The target was the bacterial Phage-Barnase-EndoU-ColicinE5/D-RelE like nuclease 2 domain-containing protein.

Target sequence: MILGIAHSINAVPIRLTDERWEHILDSHPELASYRETILDAIENPDYILASRRGALSAVVVLGRKAFLHVFYVEKSPRDGFILSAYLEEKMDKTKIVWRKENQEE

Starting nanobody, numbered sequentially along the chain: EVQLLESGGGEVQPGGSLRLSCAASGFDIEDSFLHWYRQAPGKQREWVSTIFGDDITTYAESVKGRFTISRDNAKNTLYLQMSSLRAEDTAVYYCARRIPGDSGDFVWGQGTLVTVKP

The predicted pose of the binder on its target:
């Protein structure tokens, strides 16, 4: 049922369920090898965007015009889950609510 | 209008190679997300490979290491180089582009038949 857990920047455990993973692959089979990258995006996003209905989008830049978006919710300080993920050619910079600064990495 | 036109299919022996082409018109393929799908007789259409911006590529596990997706931006053409072909690769191959916006629909080419014969 649970395929992986990543901790958000707020230290909330964010679970990826098998049902949500199948939903992702139904729409985006090209992400089949990206399960670990999706989980890593929750832990190490380049940006977090506000999304509808209180959801968040963790965004990682993979290349020019290649942005991985991972949609997730933090239901409580101890529980969250991934809703969906996709690659997109852009991101809406007006929705940024958090971004990684030049930190030691 | 957006159009995709596949070519390069044919008959080949197991272990052989083919290069499929997909000529695009009505949009610039540079940095577009472009896909190959295939459909074997009696089966559902399945994803084969995708190319993203900066030529980041992904492949279905069944073709990884044998197929290479690429594009030539000057010719506005997507390619699928297939090698080490097997009988199970027999299918009609389609190129596809997701229509920009929130519809989720694809533009498909007409398909090109690849037959791997013993």
């Amino acid at each position: 049922m649970i395929l992986g857990i990543a901790h958000s920047i707020n230290a909330v455990p964010i679970r990826l369920t098998d049902e949500r993973w199948e939903h992702i692959l139904d729409s985006h089979p090209e992400l089949a090898s990206y399960r670990e990258t999706i989980l890593d995006a929750i832990e190490n996003p380049d940006y977090i965007l506000a999304s509808r209905r209180g959801a968040l989008s963790a965004v990682v830049v993979l290349g020019r015009k290649a942005f991985l978006h991972v949609f997730y919710v933090e239901k409580s300080p101890r529980d969250g889950f991934i809703l969906s993920a996709y690659l997109e050619e852009k991101m809406d910079k007006t929705k940024i609510v958090w971004r990684k600064e030049n930190q030691e990495e | 209008e957006v159009q995709l036109l596949e070519s390069g299919g044919g008959e080949v022996q197991p272990g052989g190679s083919l290069r499929l082409s997909c000529a695009a018109s009505g949009f610039d393929i540079e940095d577009s997300f472009l896909h190959w799908y295939r459909q074997a007789p009696g089966k559902q259409r399945e994803w084969v490979s995708t190319i993203f911006g900066d030529d980041i590529t992904t492949y279905a596990e069944s073709v990884k290491g044998r197929f290479t997706i690429s594009r030539d931006n000057a010719k506005n053409t997507l390619y699928l180089q297939m090698s080490s072909l097997r009988a199970e690769d027999t299918a009609v191959y389609y190129c596809a582009r997701r229509i920009p916006g929130d519809s989720g629909d694809f533009v498909w080419g007409q398909g090109t038949l690849v037959t791997v014969k013993p």

All structures and binding effects described here were computed, and are best read as plausible estimates rather than measurements.

## Asp54 to Lys

The first mutant changed the binder's Asp54 to Lys in CDR2. The aspartate lay against target Gly63 and Arg64 and hydrogen-bonded to the latter's backbone. Set against the starting template, the mutant was predicted to bind about equally well and was not kept. The lysine found no lasting partner, suggesting that the aspartate's contacts were dispensable in this setting.

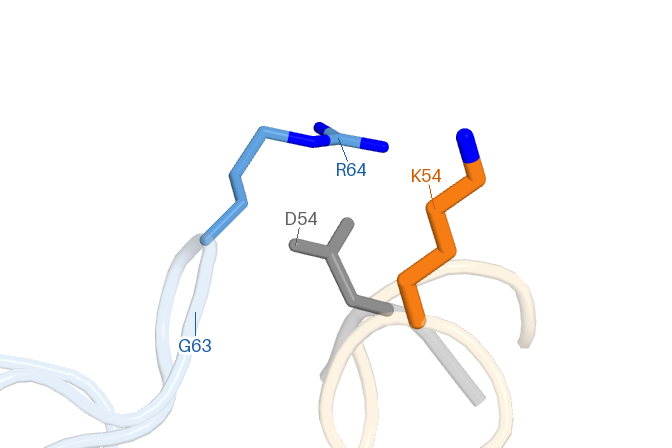
Asp54 to Lys, with the old side chain in gray, the new one in orange, and target Gly63 and Arg64 in blue. Here and below, any dashes link polar atoms that lie close in one sampled model; the description keeps to bonds found in a majority of the models.

## Phe52 to Thr

Phe52 of CDR2, which rested on target Glu30 and Leu87, was changed to Thr. Modeling suggested that the binder lost much of its affinity, and the template stood. No reliable complex emerged; threonine was perhaps too short and polar to cover the target's leucine.

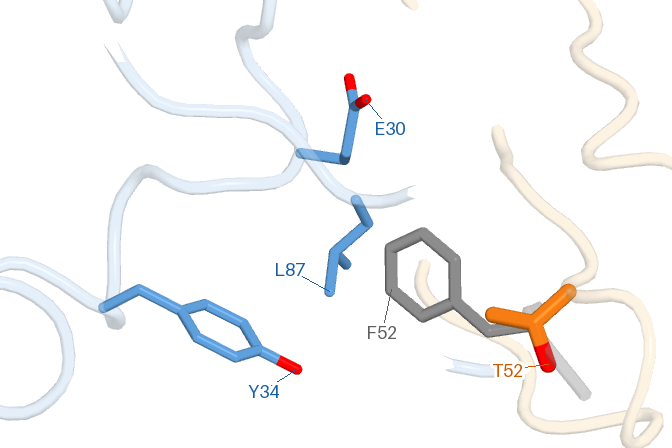
Phe52 to Thr beside target Glu30, Tyr34 and Leu87.

## Phe52 to Gln

The same contacts with target Glu30 and Leu87 were at stake when Phe52 was changed to Gln. In the model, this substitution appeared detrimental to binding, though less so than threonine, and it was dropped. Its binding geometry was also uncertain. Glutamine reaches farther, but its amide was probably a poor partner for leucine.

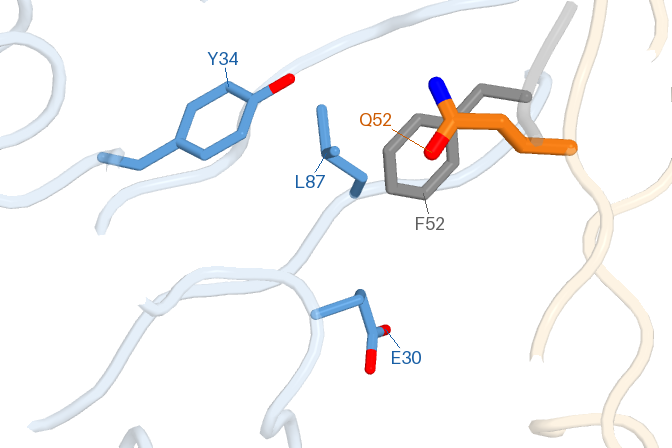
Phe52 to Gln beside target Glu30, Tyr34 and Leu87.

## Gly53 to Gln and Ile56 to Trp

Two CDR2 substitutions came together: Gly53 to Gln and Ile56 to Trp. The glycine had grazed target Arg64 and Ala66, while the isoleucine lay against target Leu62. Predicted binding was sharply reduced, and neither was kept. The mutant could not be placed with confidence. Added bulk may have crowded the interface, but neither substitution could be singled out.

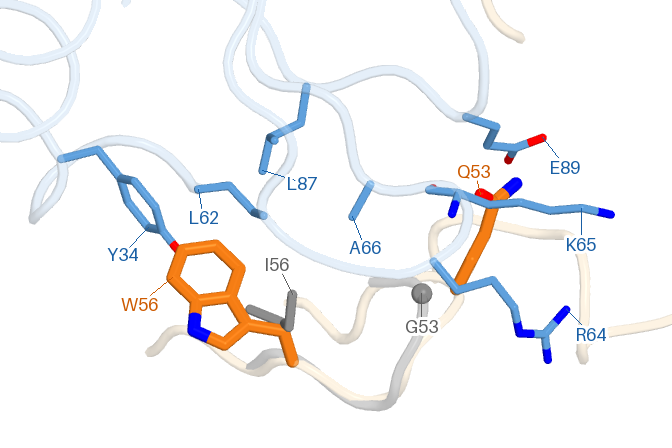
Gly53 to Gln and Ile56 to Trp, laid onto the template's pose near target Tyr34, Leu62, Arg64 and Ala66.

## Phe33 to Arg

In CDR1, Phe33 was changed to Arg, removing a ring that spanned target Ala66, Leu87, Glu88 and Glu89. Compared with the template, this was predicted to reduce affinity greatly, and it was discarded. The model gave no dependable arrangement. Despite the nearby glutamates, a long, charged side chain probably suited this partly nonpolar patch badly.

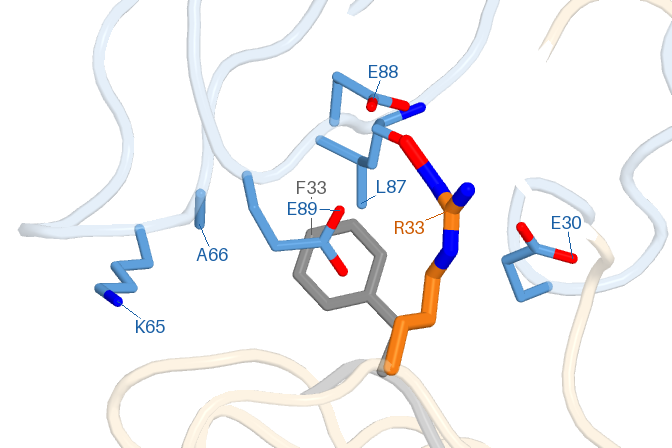
Phe33 to Arg among target Lys65, Ala66, Leu87, Glu88 and Glu89.

## Asp55 to Gly

Asp55 of CDR2, which had no persistent contact with the target, was changed to Gly. Against the template, the mutant was computed to be far worse and was set aside. Its placement was uncertain, and contacts did not explain the loss. Glycine may have loosened the loop that presented neighboring residues.

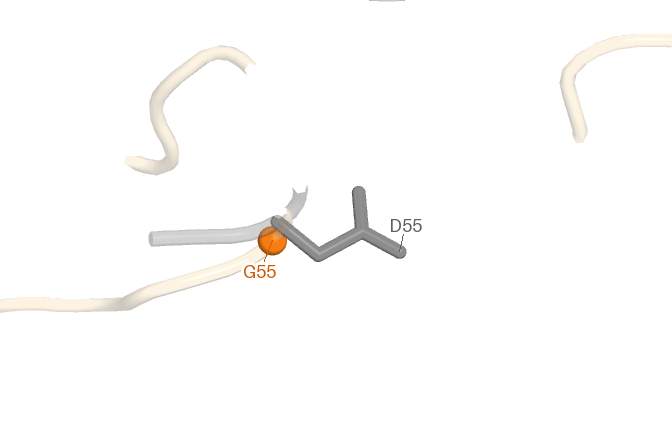
Asp55 to Gly, with no target residue close enough to be drawn.

## Pro100 to Ser

In CDR3, Pro100, also without a steady partner on the target, was changed to Ser. Modeling suggested that the binder gained affinity, and this mutant became the template.

The serine only brushed target Glu88. Binder Phe52 gained contact with target Tyr34, while the salt bridge from binder Glu30 to target Arg64 disappeared, as did the packing of binder Asp54 and Ile56 against target Gly63 and Leu62, respectively. These exchanges offered no clear explanation, although removing proline's constraint may have let CDR3 settle more favorably.

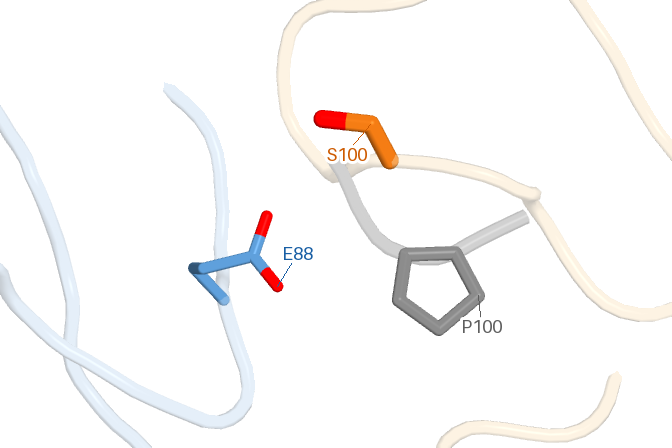
Pro100 to Ser near target Glu88, with the old binder laid onto the new pose.

## Thr50 to Arg

Thr50 of CDR2, which sat against target Glu30, was changed to Arg. The substitution appeared highly detrimental to modeled binding and was rejected. No convincing complex was obtained. Arginine could in principle pair with the glutamate, but there may have been too little room for it.

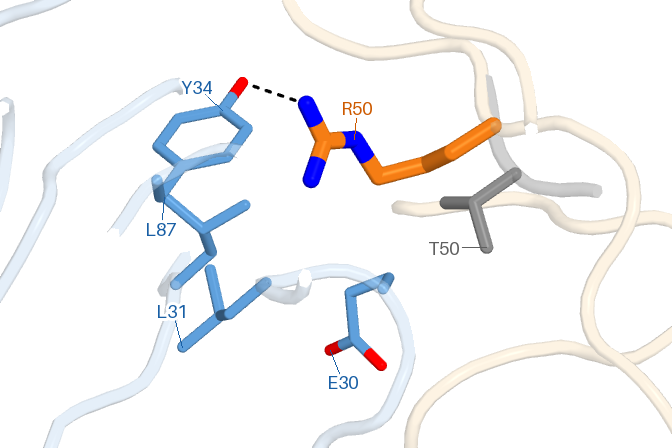
Thr50 to Arg beside target Glu30, Leu31, Tyr34 and Leu87.

## Arg98 to Leu and Gly101 to Met

This CDR3 mutant combined Arg98 to Leu with Gly101 to Met. The arginine had formed a salt bridge with target Glu30, lain against target His28, and hydrogen-bonded to both that histidine and the backbone of target Ser27. The glycine's backbone had hydrogen-bonded to target Glu88.

Binding after these substitutions was predicted to fall steeply, so the template remained. No trustworthy geometry was found. Leucine's inability to replace the arginine's polar network was a plausible cause, though methionine may have contributed.

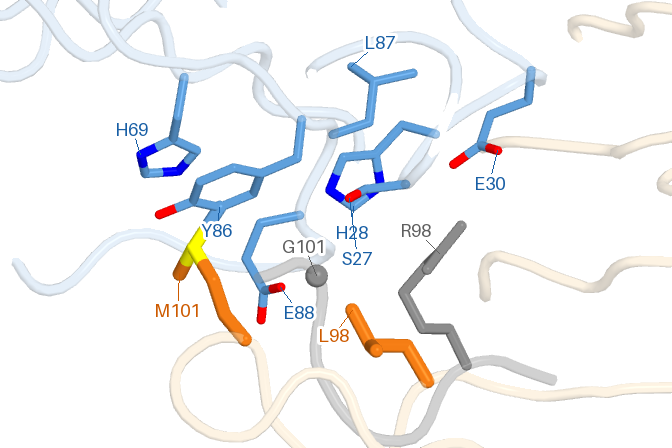
Arg98 to Leu and Gly101 to Met near target Ser27, His28, Glu30, Tyr86 and Glu88.

## Gly101 to Arg

The binder's Gly101, with its backbone hydrogen bond to target Glu88, was next changed to Arg on its own. This was predicted to preserve the template's affinity and was not carried forward.

The arginine lay against target His28 and Tyr86, hydrogen-bonded to the tyrosine and formed a salt bridge with target Glu88. Contacts were also gained at target Gly63 and Arg64, but others were lost at target Tyr34, Ala66 and Glu89. The gains and losses may have canceled.

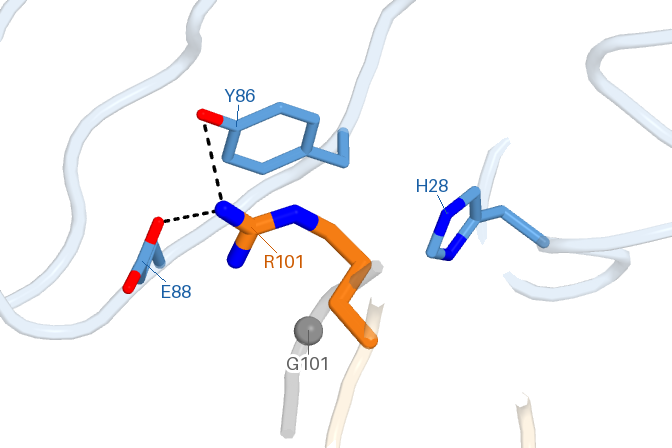
Gly101 to Arg beside target His28, Tyr86 and Glu88, with the old binder laid onto the new pose.

## Phe33 to Asn

The binder's Phe33 was changed to Asn. In the template it covered target Ala66 and Leu87 through Glu89, with a hydrogen bond from its own backbone to the last. Mutant and template were predicted to be roughly equivalent, and the template was retained.

Asparagine kept both interactions with target Glu89 and added a hydrogen bond to the backbone of target Leu87. Such bonding may have offset the missing ring and other losses, including the salt bridge from binder Arg97 to target Glu89.

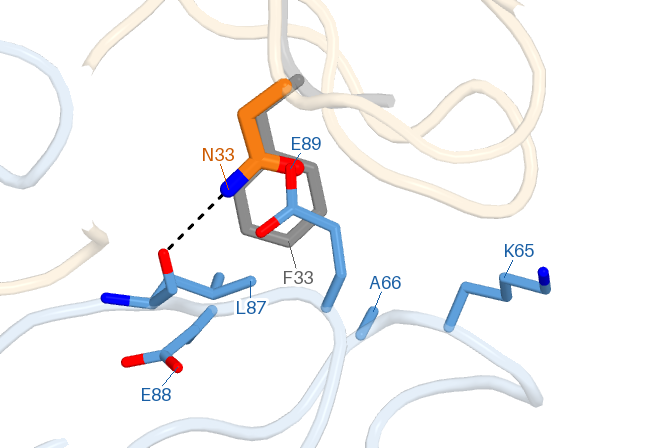
Phe33 to Asn among target Lys65, Ala66, Leu87, Glu88 and Glu89.

## Phe52 to Leu

The binder's Phe52, by now touching target Glu30, Tyr34 and Leu87, was changed to Leu. Modeling suggested a large gain in affinity, and the mutant became the template.

Leucine retained only the contact with target Leu87, but binder Phe33 now reached target Lys65, and binder Asp54 settled against target Gly63 and Arg64. A smaller hydrophobic side chain probably let its neighbors fit more closely while providing nonpolar cover that threonine and glutamine could not.

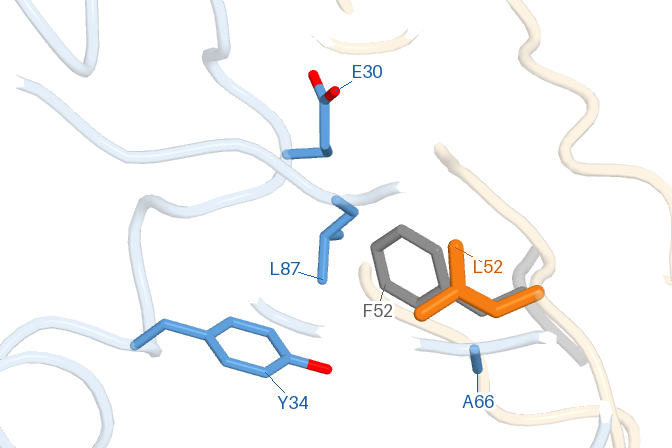
Phe52 to Leu beside target Glu30, Tyr34, Ala66 and Leu87.

## Gly104 to Asp

Gly104 of CDR3, which made no sustained target contact, was changed to Asp. The substitution appeared inconsequential for predicted binding and was not adopted. The aspartate hydrogen-bonded to target Ser27, a gain that may merely have repaid the cost of displacing water.

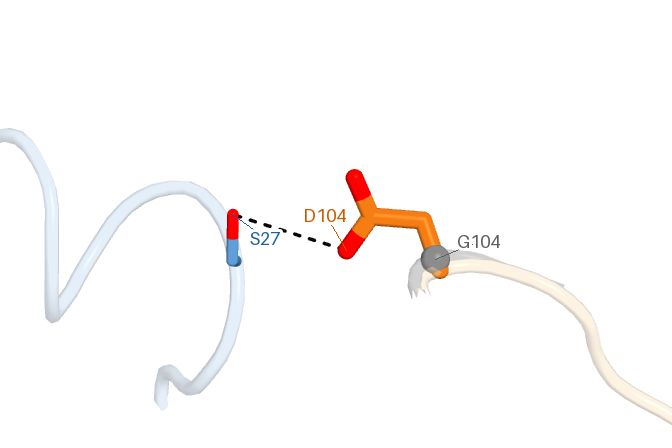
Gly104 to Asp beside target Ser27.

## Gly53 to Tyr

The binder's Gly53, in glancing contact with target Arg64 and Ala66, was changed to Tyr. Binding was reduced, according to the model, and the glycine stayed.

Tyrosine hydrogen-bonded to target Tyr34 and nestled against target Leu62, Ala66 and Leu87. Other contacts formed too, but binder Asp31, Phe33 and Asp54 lost their packing against target Arg64, Lys65 and Gly63, respectively. Bulk here may have displaced the binder from that target loop, a reading compatible with the earlier glutamine-containing mutant.

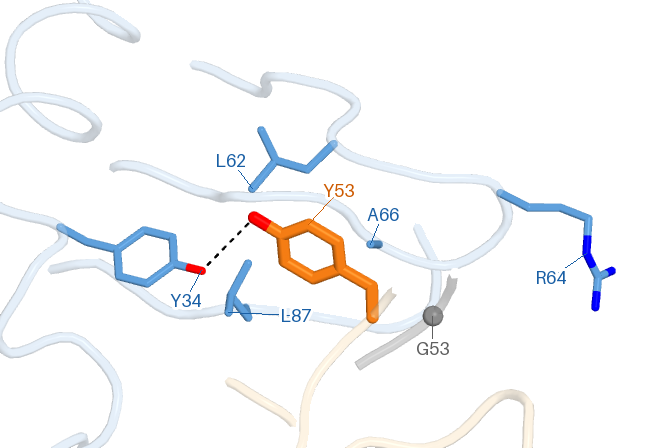
Gly53 to Tyr among target Tyr34, Leu62, Arg64, Ala66 and Leu87.

## Phe33 to Ile and Asp105 to Glu

This mutant paired Phe33 to Ile in CDR1 with Asp105 to Glu in CDR3. The ring had covered target Lys65, Ala66 and Leu87 through Glu89; the aspartate had no regular target partner. Compared with the template, the pair was predicted to enhance affinity, and both were carried forward.

Isoleucine gave up target Lys65 and Ala66 but kept the remaining contacts, including the backbone hydrogen bond, and binder His35 came to rest on target Glu30. The new glutamate did not engage the target. A closer fit at position 33 was plausible, but the substitutions were never separated.

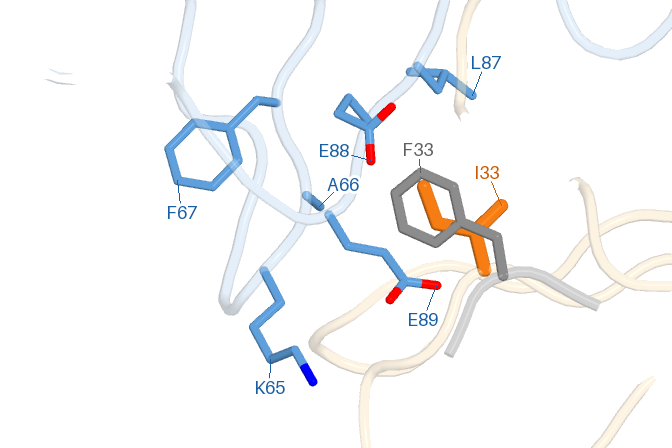
Phe33 to Ile among target Lys65, Ala66, Leu87, Glu88 and Glu89.

## Asp102 to Gly

Asp102 of CDR3, which leaned on target Tyr86, was changed to Gly. The mutant was computed to be on a par with the template, which stayed in place. Glycine only skimmed target Tyr86 and Glu88, and binder Thr58 lost its packing against target Glu30. Apparently the aspartate side chain contributed little overall.

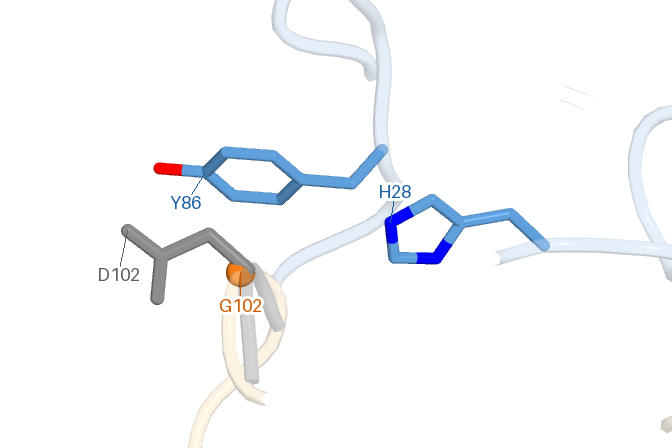
Asp102 to Gly near target His28 and Tyr86.

## Thr58 to Asn

Thr58 of CDR2, lying against target Glu30, was changed to Asn. Modeling suggested that the binder retained its affinity, and the template was unchanged. Asparagine hydrogen-bonded to that glutamate's backbone, presumably exchanging one modest interaction for another.

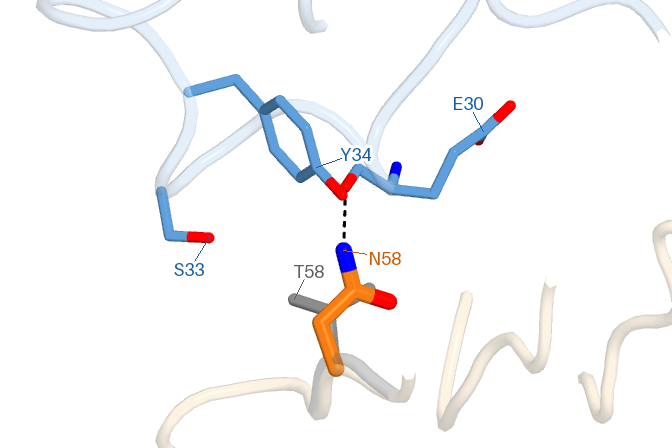
Thr58 to Asn beside target Glu30, Ser33 and Tyr34.

## Ser32 to Arg and Ile33 to Phe

In CDR1, Ser32 to Arg accompanied the reversion of Ile33 to Phe. The serine had scarcely reached target Glu89, while the isoleucine lay along target Leu87 through Glu89. Together they appeared detrimental to computed binding and were not kept.

Arginine formed a salt bridge with target Glu89 but also approached the positive charge of target Lys65. Phenylalanine recovered its former contacts, and binder His35 left target Glu30. Charge repulsion, the returning ring or both may have been responsible.

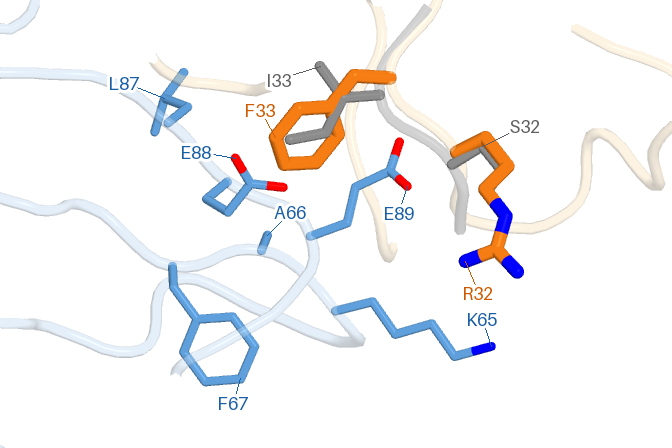
Ser32 to Arg and Ile33 to Phe near target Lys65, Ala66, Leu87, Glu88 and Glu89.

## Asp54 to Glu and Asp102 to Pro

The binder received Asp54 to Glu together with Asp102 to Pro. Asp54 had lain against target Gly63 and Arg64, holding the latter through a salt bridge and a hydrogen bond to its backbone; Asp102 had touched target Tyr86. Expected binding was greatly reduced, and the pair was rejected.

Glutamate hardly reached target Arg64, whereas proline still met target Tyr86. Binder Ile56 and Thr58 lost their packing against target Leu62 and Glu30, respectively. Since each position had tolerated another substitution, lost aspartate contacts seemed an insufficient explanation. The glutamate may have shifted CDR2, or proline may have strained CDR3.

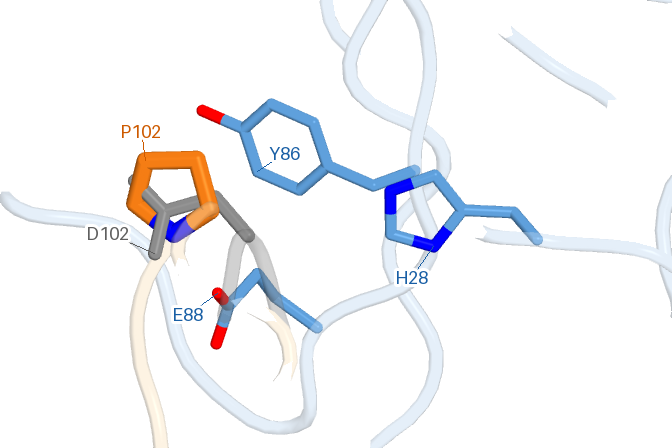
Asp102 to Pro near target His28, Tyr86 and Glu88.

## The resulting design

The best design carried Phe33 to Ile, Phe52 to Leu, Pro100 to Ser and Asp105 to Glu. It was predicted to bind far better than the starting nanobody, through a confidently modeled interface.

Final sequence: EVQLLESGGGEVQPGGSLRLSCAASGFDIEDSILHWYRQAPGKQREWVSTILGDDITTYAESVKGRFTISRDNAKNTLYLQMSSLRAEDTAVYYCARRISGDSGEFVWGQGTLVTVKP

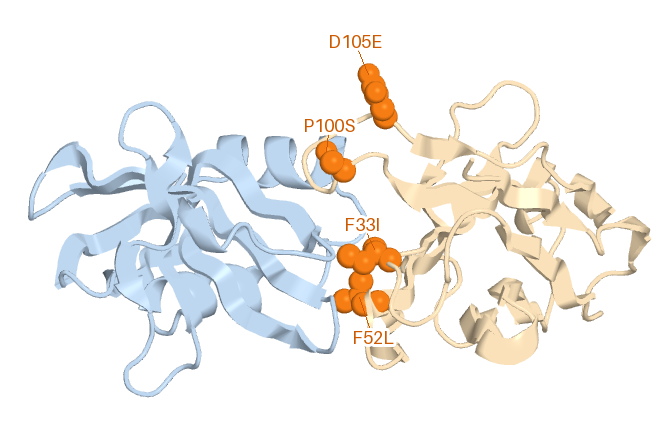
The whole final complex, with the target in pale blue, the binder in pale orange and the side chains that differ from the start as orange spheres.

## What the target favored

The predictions favored medium-sized hydrophobic side chains against target Leu87: leucine at binder position 52 and, less certainly, isoleucine at 33, where asparagine was also tolerated. Complementary charges surrounded this patch. Binder Asp31 and Asp54 faced target Arg64, binder Arg97 paired with target Glu89, and binder Arg98 engaged target Ser27, His28 and Glu30. Binder His35, Trp47, Thr50 and Thr58 gathered around that same glutamate. Of these, positions 54 and 58 each accepted a substitution, while 31, 35, 47 and 97 were never varied.

Within the binder's loops, the models preferred glycine at 53, aspartate at 55 and serine over proline at 100, although none made much direct contact. They disfavored polar residues at 52, arginine at 33 or 50, and bulk at 53. Paired substitutions also counseled caution about replacing Arg98 or introducing Arg32, Glu54, Trp56 or Pro102. Extra polar contacts from positions 101 and 104 brought no predicted gain, suggesting that this target rewarded a close fit around its Leu87 more than added bonds elsewhere.